# Substitutions in a minibinder against a Clostridium DUF3052 protein

The target was a DUF3052 domain-containing protein from Clostridium, and the sequence used may represent one domain of it. Its binding site combined a helical stretch, neighbouring strands and the end of the chain.

Target sequence: MESTVYKKMRLKEGTSGVYLYAPEAYIDMAAEQDFVNFSEKDKYGFVHLFISSKKDYEDRIDEAISKLEDGGALWISYPKSDRKNKYDVNRDILFALTPEKDYIACSSVALDEIWAAMRFKKI

Starting minibinder, 68 residues: NEETSEESKEELIEEMREEVEEYLKRFPGVPEEGFEMLLESVENGEMSPKRFIEILEKIEKALERKQQ

Backbone model:
């Protein structure tokens, strides 16, 4: 996978960012690309939350929003369902959940064979 | 009657696109990209029209709530 994932996410190089609940391998890959600035801050221009269930969303979404700068990019990743693995969260469910928090989905990308990601904008 | 459904699907998708355009006029500032994403999902068969309408209703409720 090329560094184009961050370009697909429409992030400006050097954007401040944080991963929340991400797999360790994803954090390691992100650090190697040196595209996002991961220095610790109170709020970030890029927040990337990982969830594996609707309950994870409910438990974690407010934390993710609290770390996001005005106009920042909120991304949520969830595992893709297949014939063997059915998850209670998917693109359609997230699309329906985030308006309650004043966010609307506006983009979607595949990160890899396991994870999808959706971008949200505040209304 | 899938053949009839194909023609009706195209008409339904056009009606849904018109509904989205009316939504965007009523609520300036919402992300158009999200509505295009929804429409594409219905066109591709990834989302049912019923689910599309349910999501629009949730978005409308959120927009109305922000006016409070």
């Amino acid at each position: 996978m090329e560094s184009t994932v961050y370009k697909k996410m429409r992030l400006k190089e050097g954007t401040s960012g944080v991963y929340l609940y991400a797999p360790e391998a994803y954090i390691d890959m992100a650090a190697e690309q040196d595209f996002v600035n991961f220095s610790e801050k109170d709020k970030y221009g890029f927040v990337h939350l990982f969830i594996s269930s609707k309950k994870d969303y409910e438990d974690r979404i407010d934390e993710a929003i609290s770390k996001l700068e005005d106009g920042g990019a909120l991304w949520i990743s969830y595992p893709k369902s297949d014939r063997k693995n059915k998850y209670d969260v998917n693109r359609d469910i997230l699309f329906a959940l985030t308006p309650e928090k004043d966010y609307i989905a506006c983009s979607s990308v595949a990160l890899d064979e396991i994870w999808a990601a959706m971008r949200f904008k505040k209304i | 009657n899938e053949e009839t459904s194909e023609e009706s699907k195209e008409e339904l998708i056009e009606e849904m696109r018109e509904e989205v355009e009316e939504y965007l006029k009523r609520f300036p500032g919402v992300p158009e990209e999200g509505f295009e994403m929804l429409l594409e999902s219905v066109e591709n068969g990834e989302m049912s029209p019923k689910r599309f309408i349910e999501i629009l209703e949730k978005i409308e409720k959120a927009l109305e709530r922000k006016q409070q």

None of these binders was made or assayed, so all structures and binding effects are predictions.

At the centre of the site lay the nonpolar target residues F95, A96, P99, I104 and C106. Around them stood the charged R91, D92, E100, D102, R119, K121 and K122, and the terminal I123. The binder covered this surface with helices 2 and 3 and nearby loops. Each step altered the best design so far, called the incumbent, and was judged against it.

## Step 1: M37F

With M37F in binder helix 2, predicted affinity increased. Methionine had rested against target F95 and the strand residues C106, S107 and S108. Phenylalanine kept these partners and also reached R91 and A105, while binder M47 gained contact with target F95. The broad, rigid ring probably filled the space between the target's helix and strand more completely. M37F was carried forward.

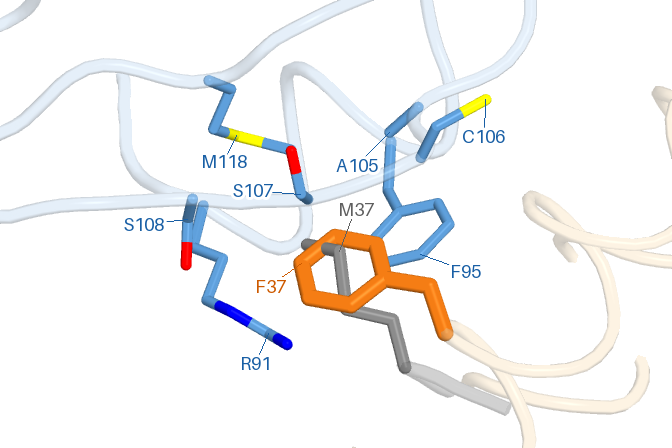
M37F beside target R91, F95, A105 to S108 and M118, with the old side chain in gray, the new one in orange and target residues in blue. In every panel, a dashed line is a polar contact in that particular model; the discussion ignores those that don't recur across predictions.

## Step 2: L63A

The helix 3 substitution L63A improved predicted binding. Leucine had lain against target I123, which alanine only grazed. Elsewhere, binder P31 gained contact with target K122, while binder K66 left target D102 and approached the like charge of K122. These mixed changes offered no clear explanation, although a smaller side chain may have let the end of the target settle more comfortably. L63A joined M37F in the incumbent.

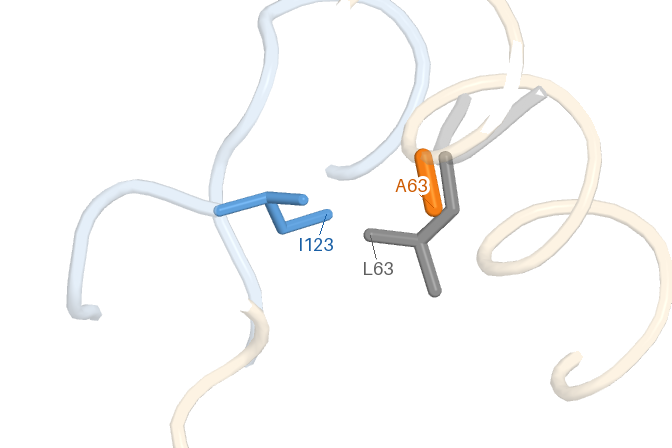
L63A beside target I123.

## Step 3: G34I

The variant carrying G34I in helix 2 was predicted to bind far more weakly. Glycine had lain just within reach of target F95, I104, A105 and C106. Isoleucine engaged only I104, and binder P31 lost its contacts with target I104 and K122, though binder E46 and A62 made new ones. A branched side chain probably acted as a wedge where the helix passed close to the strand. The incumbent kept G34.

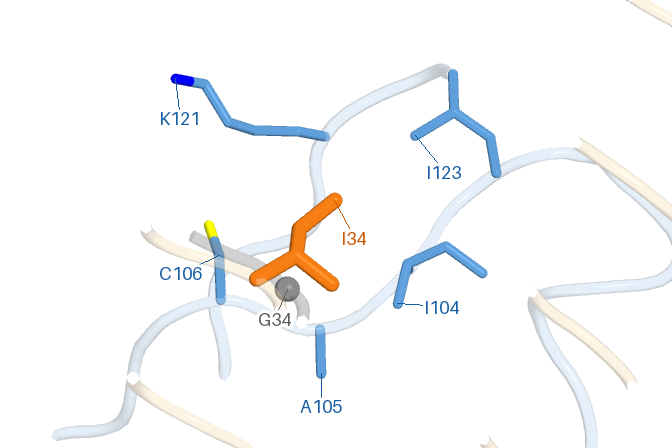
G34I with target I104, A105, C106, K121 and I123.

## Step 4: G34I/L38H

Combining G34I with L38H, one turn along helix 2, gave a design far inferior by the score. I34 again met target I104, and binder P31 again lost I104 and K122. Histidine retained leucine's contact with target F95 and added A105, but binder I55 separated from target A96. Given the preceding step, I34 could have been enough to cause the loss, leaving the effect of the more polar histidine uncertain. Neither substitution was kept.

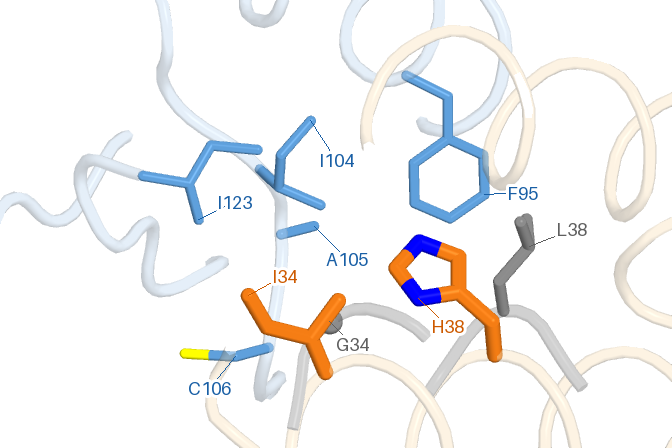
G34I/L38H with target F95, I104, A105, C106 and I123.

## Step 5: F37V/E46Q

Predicted affinity decreased sharply with F37V in helix 2 and E46Q in the following loop. In the incumbent, F37 had spanned target R91, F95 and the strand, and E46 had formed a salt bridge with R91. The variant could not be placed reliably on the target, so its contacts were unknown. Valine has much less reach than phenylalanine, and glutamine lacks glutamate's charge, so either change could have contributed. The pair was discarded.

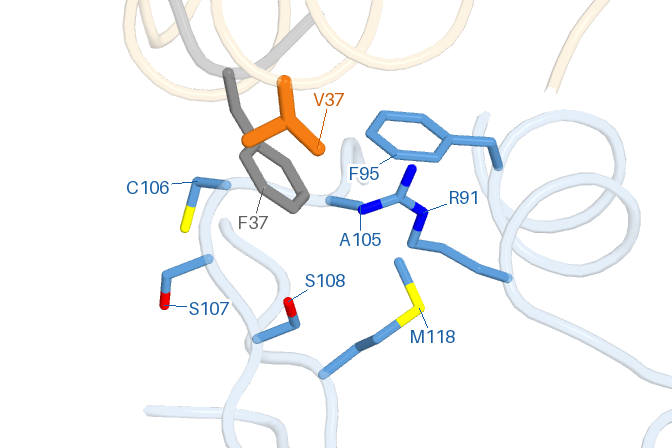
F37V with target R91, F95, A105 to S108 and M118.

## Step 6: M47F

In the loop between helices 2 and 3, M47F greatly reduced predicted binding. Methionine had touched target F95, whereas phenylalanine touched both F95 and D92, and binder R51 gained a salt bridge with D92. These added contacts did not explain the outcome. One possibility is that a bulky ring fitted poorly beside the charged aspartate, where a flexible chain could adapt. M47 remained.

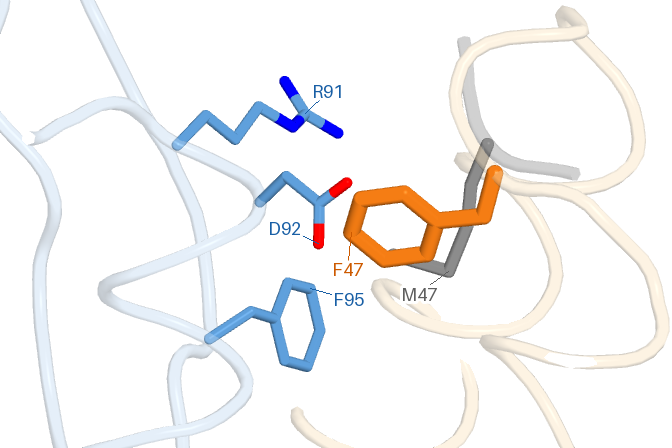
M47F near target R91, D92 and F95.

## Step 7: E33Y

E33Y, early in helix 2, was far inferior by the score. Glutamate had contacted target C106 and formed a salt bridge with K121, but tyrosine merely brushed C106. Binder P31 also lost target K121 and K122. A new salt bridge between binder K58 and target E100 evidently did not compensate. The negative charge at position 33 probably helped secure this end of the helix to a basic part of the target, and the incumbent retained it.

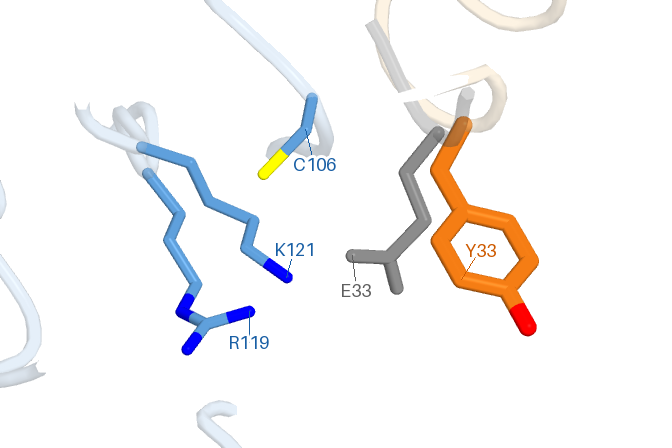
E33Y with target C106, R119 and K121.

## Step 8: K66W

Near the end of helix 3, K66W decreased predicted affinity. Lysine had leaned on target I123 and hydrogen-bonded to its backbone, although it lay near the positive K122. Tryptophan removed that charge pairing, stayed against I123, and both contacted and hydrogen-bonded to target D102. However, the backbone hydrogen bond disappeared, and it may have been worth more than the new interactions. K66W was not adopted.

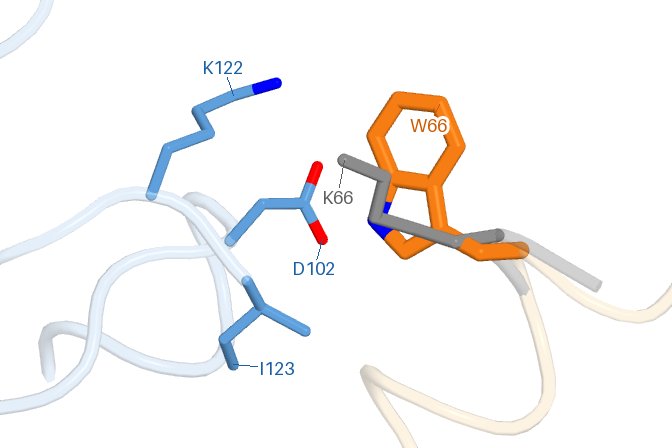
K66W among target D102, K122 and I123.

## Step 9: P31Q

Predicted binding was greatly reduced by P31Q, in the loop leading into helix 2. Proline had nestled against target I104, K121 and K122, and glutamine kept only I104 and K121. Salt bridges appeared from binder E33 to target R10 and from binder K58 to target E100, but did not rescue the design. Proline's compact nonpolar ring and restricted backbone probably suited this position better than a flexible polar chain. The incumbent stood.

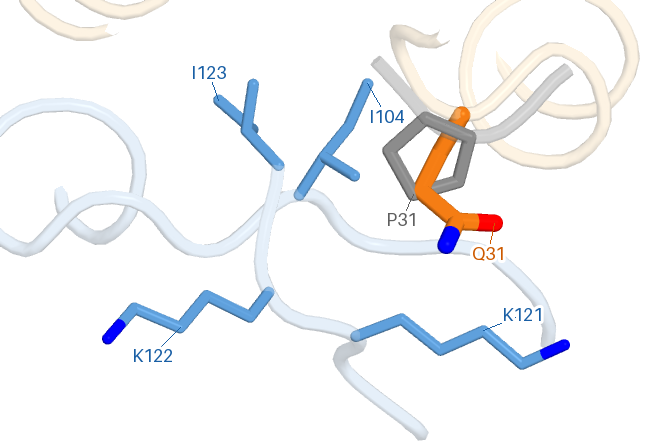
P31Q with target I104, K121, K122 and I123.

## Step 10: P31I

A design with P31I at the same loop position was predicted to bind more weakly. Like glutamine, isoleucine contacted target I104 and K121 but missed K122. Its penalty was smaller, which suggested that nonpolar character helped beside I104 without fully replacing the shape or rigidity of proline. P31 was again retained.

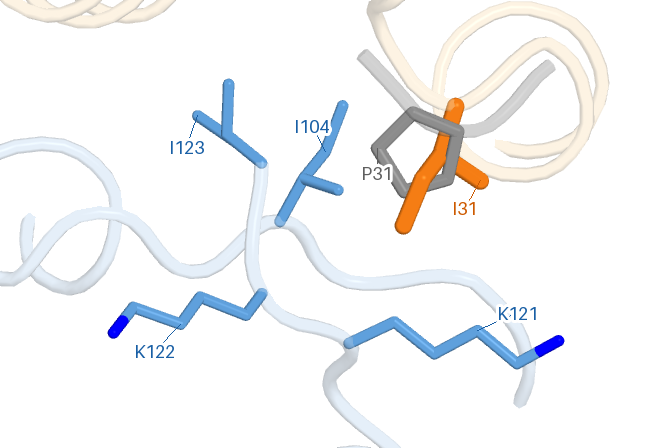
P31I with target I104, K121, K122 and I123.

## Step 11: K58W

The helix 3 substitution K58W caused a large decrease in predicted affinity. Lysine had stretched across target A96 and P99, whereas tryptophan met only P99. Binder I55 also lost target A96, and binder R51 lost target D92, although binder K66 gained D102. The slender hydrocarbon portion of lysine can lie along a surface, and the wider indole probably disturbed the seating of helix 3. The substitution was dropped.

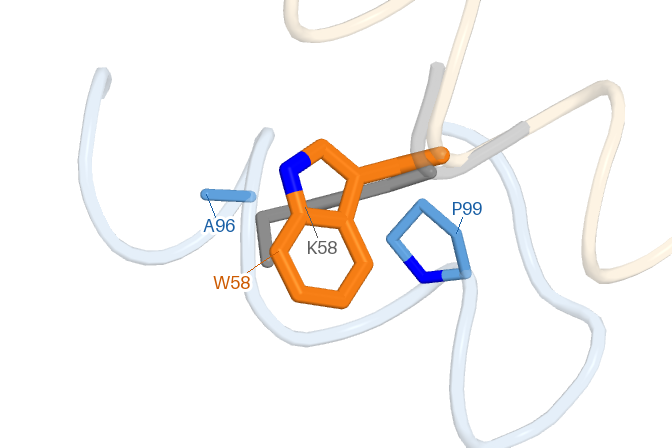
K58W beside target A96 and P99.

## Step 12: A62I

One turn farther along helix 3, A62I proved far inferior by the score. Isoleucine preserved alanine's contact with target P99 and added I123. However, binder I55 and K58 no longer packed against target A96, although K58 now hydrogen-bonded to its backbone, and binder E33 lost target C106. The extra bulk seemed to gain a local contact at the expense of the wider fit. A62 stayed in place.

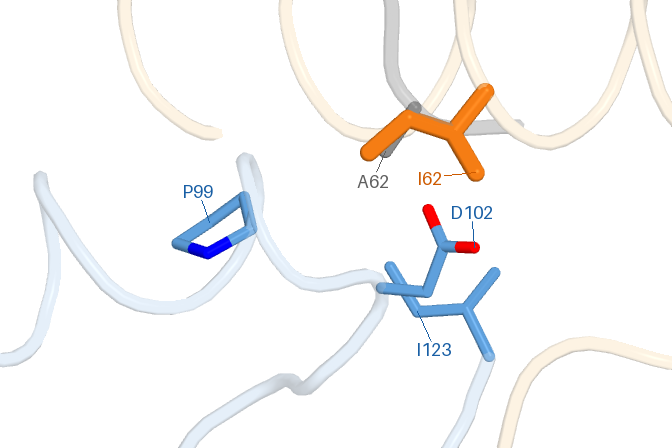
A62I with target P99, D102 and I123.

## Step 13: E32D/S41N

Together, the helix 2 substitutions E32D/S41N reduced predicted binding. Neither acid at position 32 made lasting contact with the target. Asparagine at 41 maintained serine's hydrogen bond to target R91 and also touched F95, so the contacts gave no evident reason for the loss. Aspartate and asparagine are both relatively poor helix formers, which may have mattered, but their effects were not separated. Both were set aside.

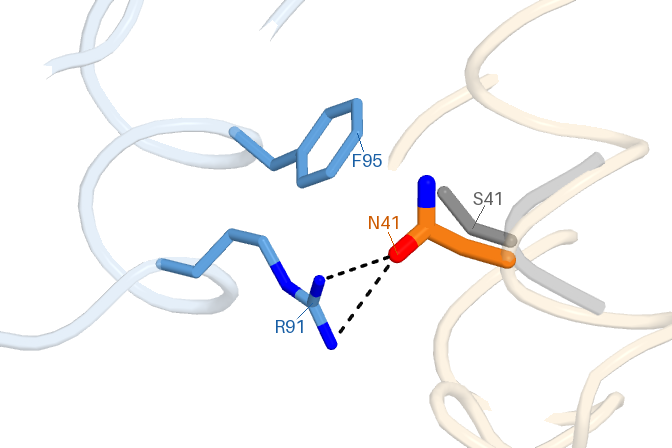
S41N beside target R91 and F95.

## Step 14: F37Y/S41E

Predicted affinity decreased with F37Y/S41E, also in helix 2. Tyrosine remained against target F95, A105, C106 and S107 and hydrogen-bonded to S108, but lacked phenylalanine's contact with R91. Glutamate replaced serine's hydrogen bond to R91 with a salt bridge and touched F95. Placing a hydroxyl and a carboxylate near nonpolar surface may have cost more in lost hydration than the new bonds returned, though neither substitution could be blamed individually. The incumbent was unchanged.

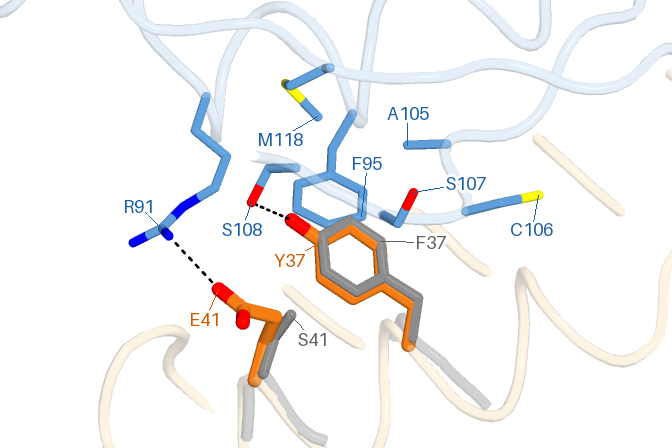
F37Y/S41E with target R91, F95, A105 to S108 and M118.

## Step 15: G29F/Q67M

The design with G29F in the loop before helix 2 and Q67M at the end of helix 3 was predicted to bind more tightly. Glycine had scarcely reached target I123, whereas phenylalanine lay against it. Position 67 had no persistent target contact as either glutamine or methionine. Covering the nonpolar I123 with a ring was a plausible source of the gain, but G29F was never tried alone. Both substitutions entered the incumbent.

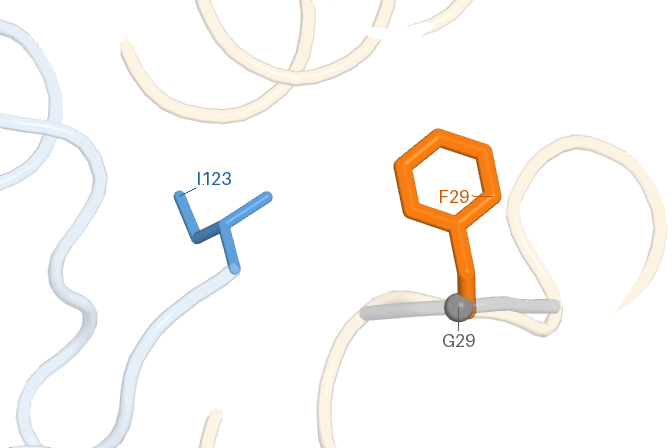
G29F beside target I123.

## Step 16: I59M

Against the new incumbent, I59M in helix 3 was inferior by the score. Isoleucine had bridged target P99 and I104, but methionine reached only I104, and binder P31 lost contact with target K122. The branched side chain probably matched the space between these nonpolar residues better than a linear one. I59 was kept.

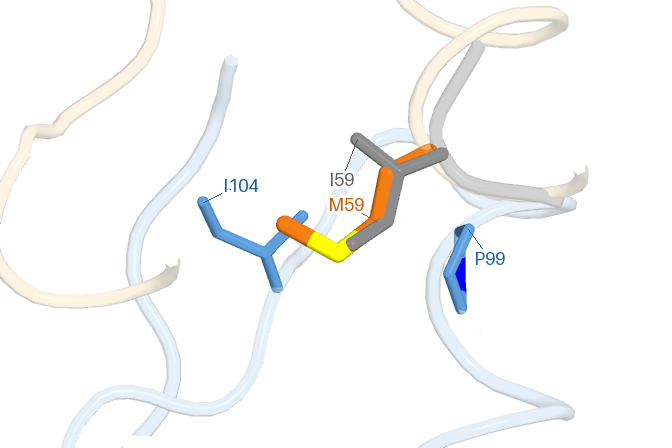
I59M with target P99 and I104.

## Step 17: M47L

The loop substitution M47L left predicted binding essentially unchanged. In this incumbent, methionine contacted target D92 and F95, while leucine contacted only D92. The F95 contact from this position therefore seemed dispensable. Taken with M47F, the result suggested that the loop tolerated an aliphatic chain of similar size much better than an aromatic ring. The incumbent retained M47.

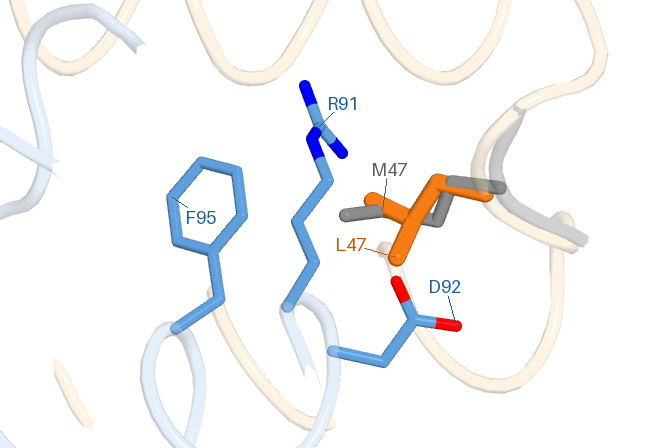
M47L near target R91, D92 and F95.

## The final design: G29F/M37F/L63A/Q67M

The best design overall was the one reached in step 15. It was far superior to the starting binder by the score, and its interface was predicted with confidence.

Final sequence: NEETSEESKEELIEEMREEVEEYLKRFPFVPEEGFEFLLESVENGEMSPKRFIEILEKIEKAAERKMQ

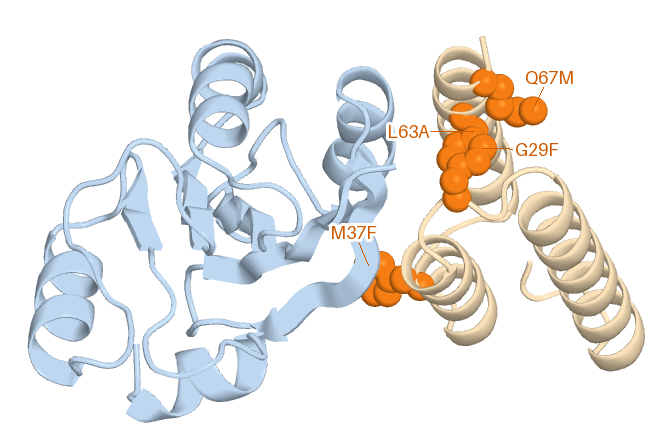
The whole final complex, with the target in pale blue, the binder in pale orange and the side chains of G29F/M37F/L63A/Q67M as orange spheres.

## What the predictions favoured

The predictions favoured a closely fitted nonpolar centre. Phenylalanine at binder position 37 spanned target F95 and the strand from A105 to S108, with binder L38 and I55 also against F95. Branched I59 linked target P99 and I104, and proline was the preferred residue at 31, against target I104, K121 and K122. Near target I123, alanine was favoured over leucine at 63, as was phenylalanine over glycine at 29, at least when accompanied by M67.

Around this centre, the favoured design supplied complementary polar groups. Binder E33 paired with target R119 and K121, binder S41 and E46 engaged target R91, and binder R65 met target D102 and the backbone of P99 and E100. Binder K66 hydrogen-bonded to the backbone of target I123. Of these positions, only 33 and 66 were probed by single substitutions.

Above all, the predictions argued against added bulk where the binder already lay close to the target. They favoured glycine at 34, alanine at 62, a slender lysine at 58 and methionine or leucine at 47. Isoleucine at 34 or 62 and aromatic rings at 33, 47 or 58 greatly reduced predicted binding, even when they created new contacts.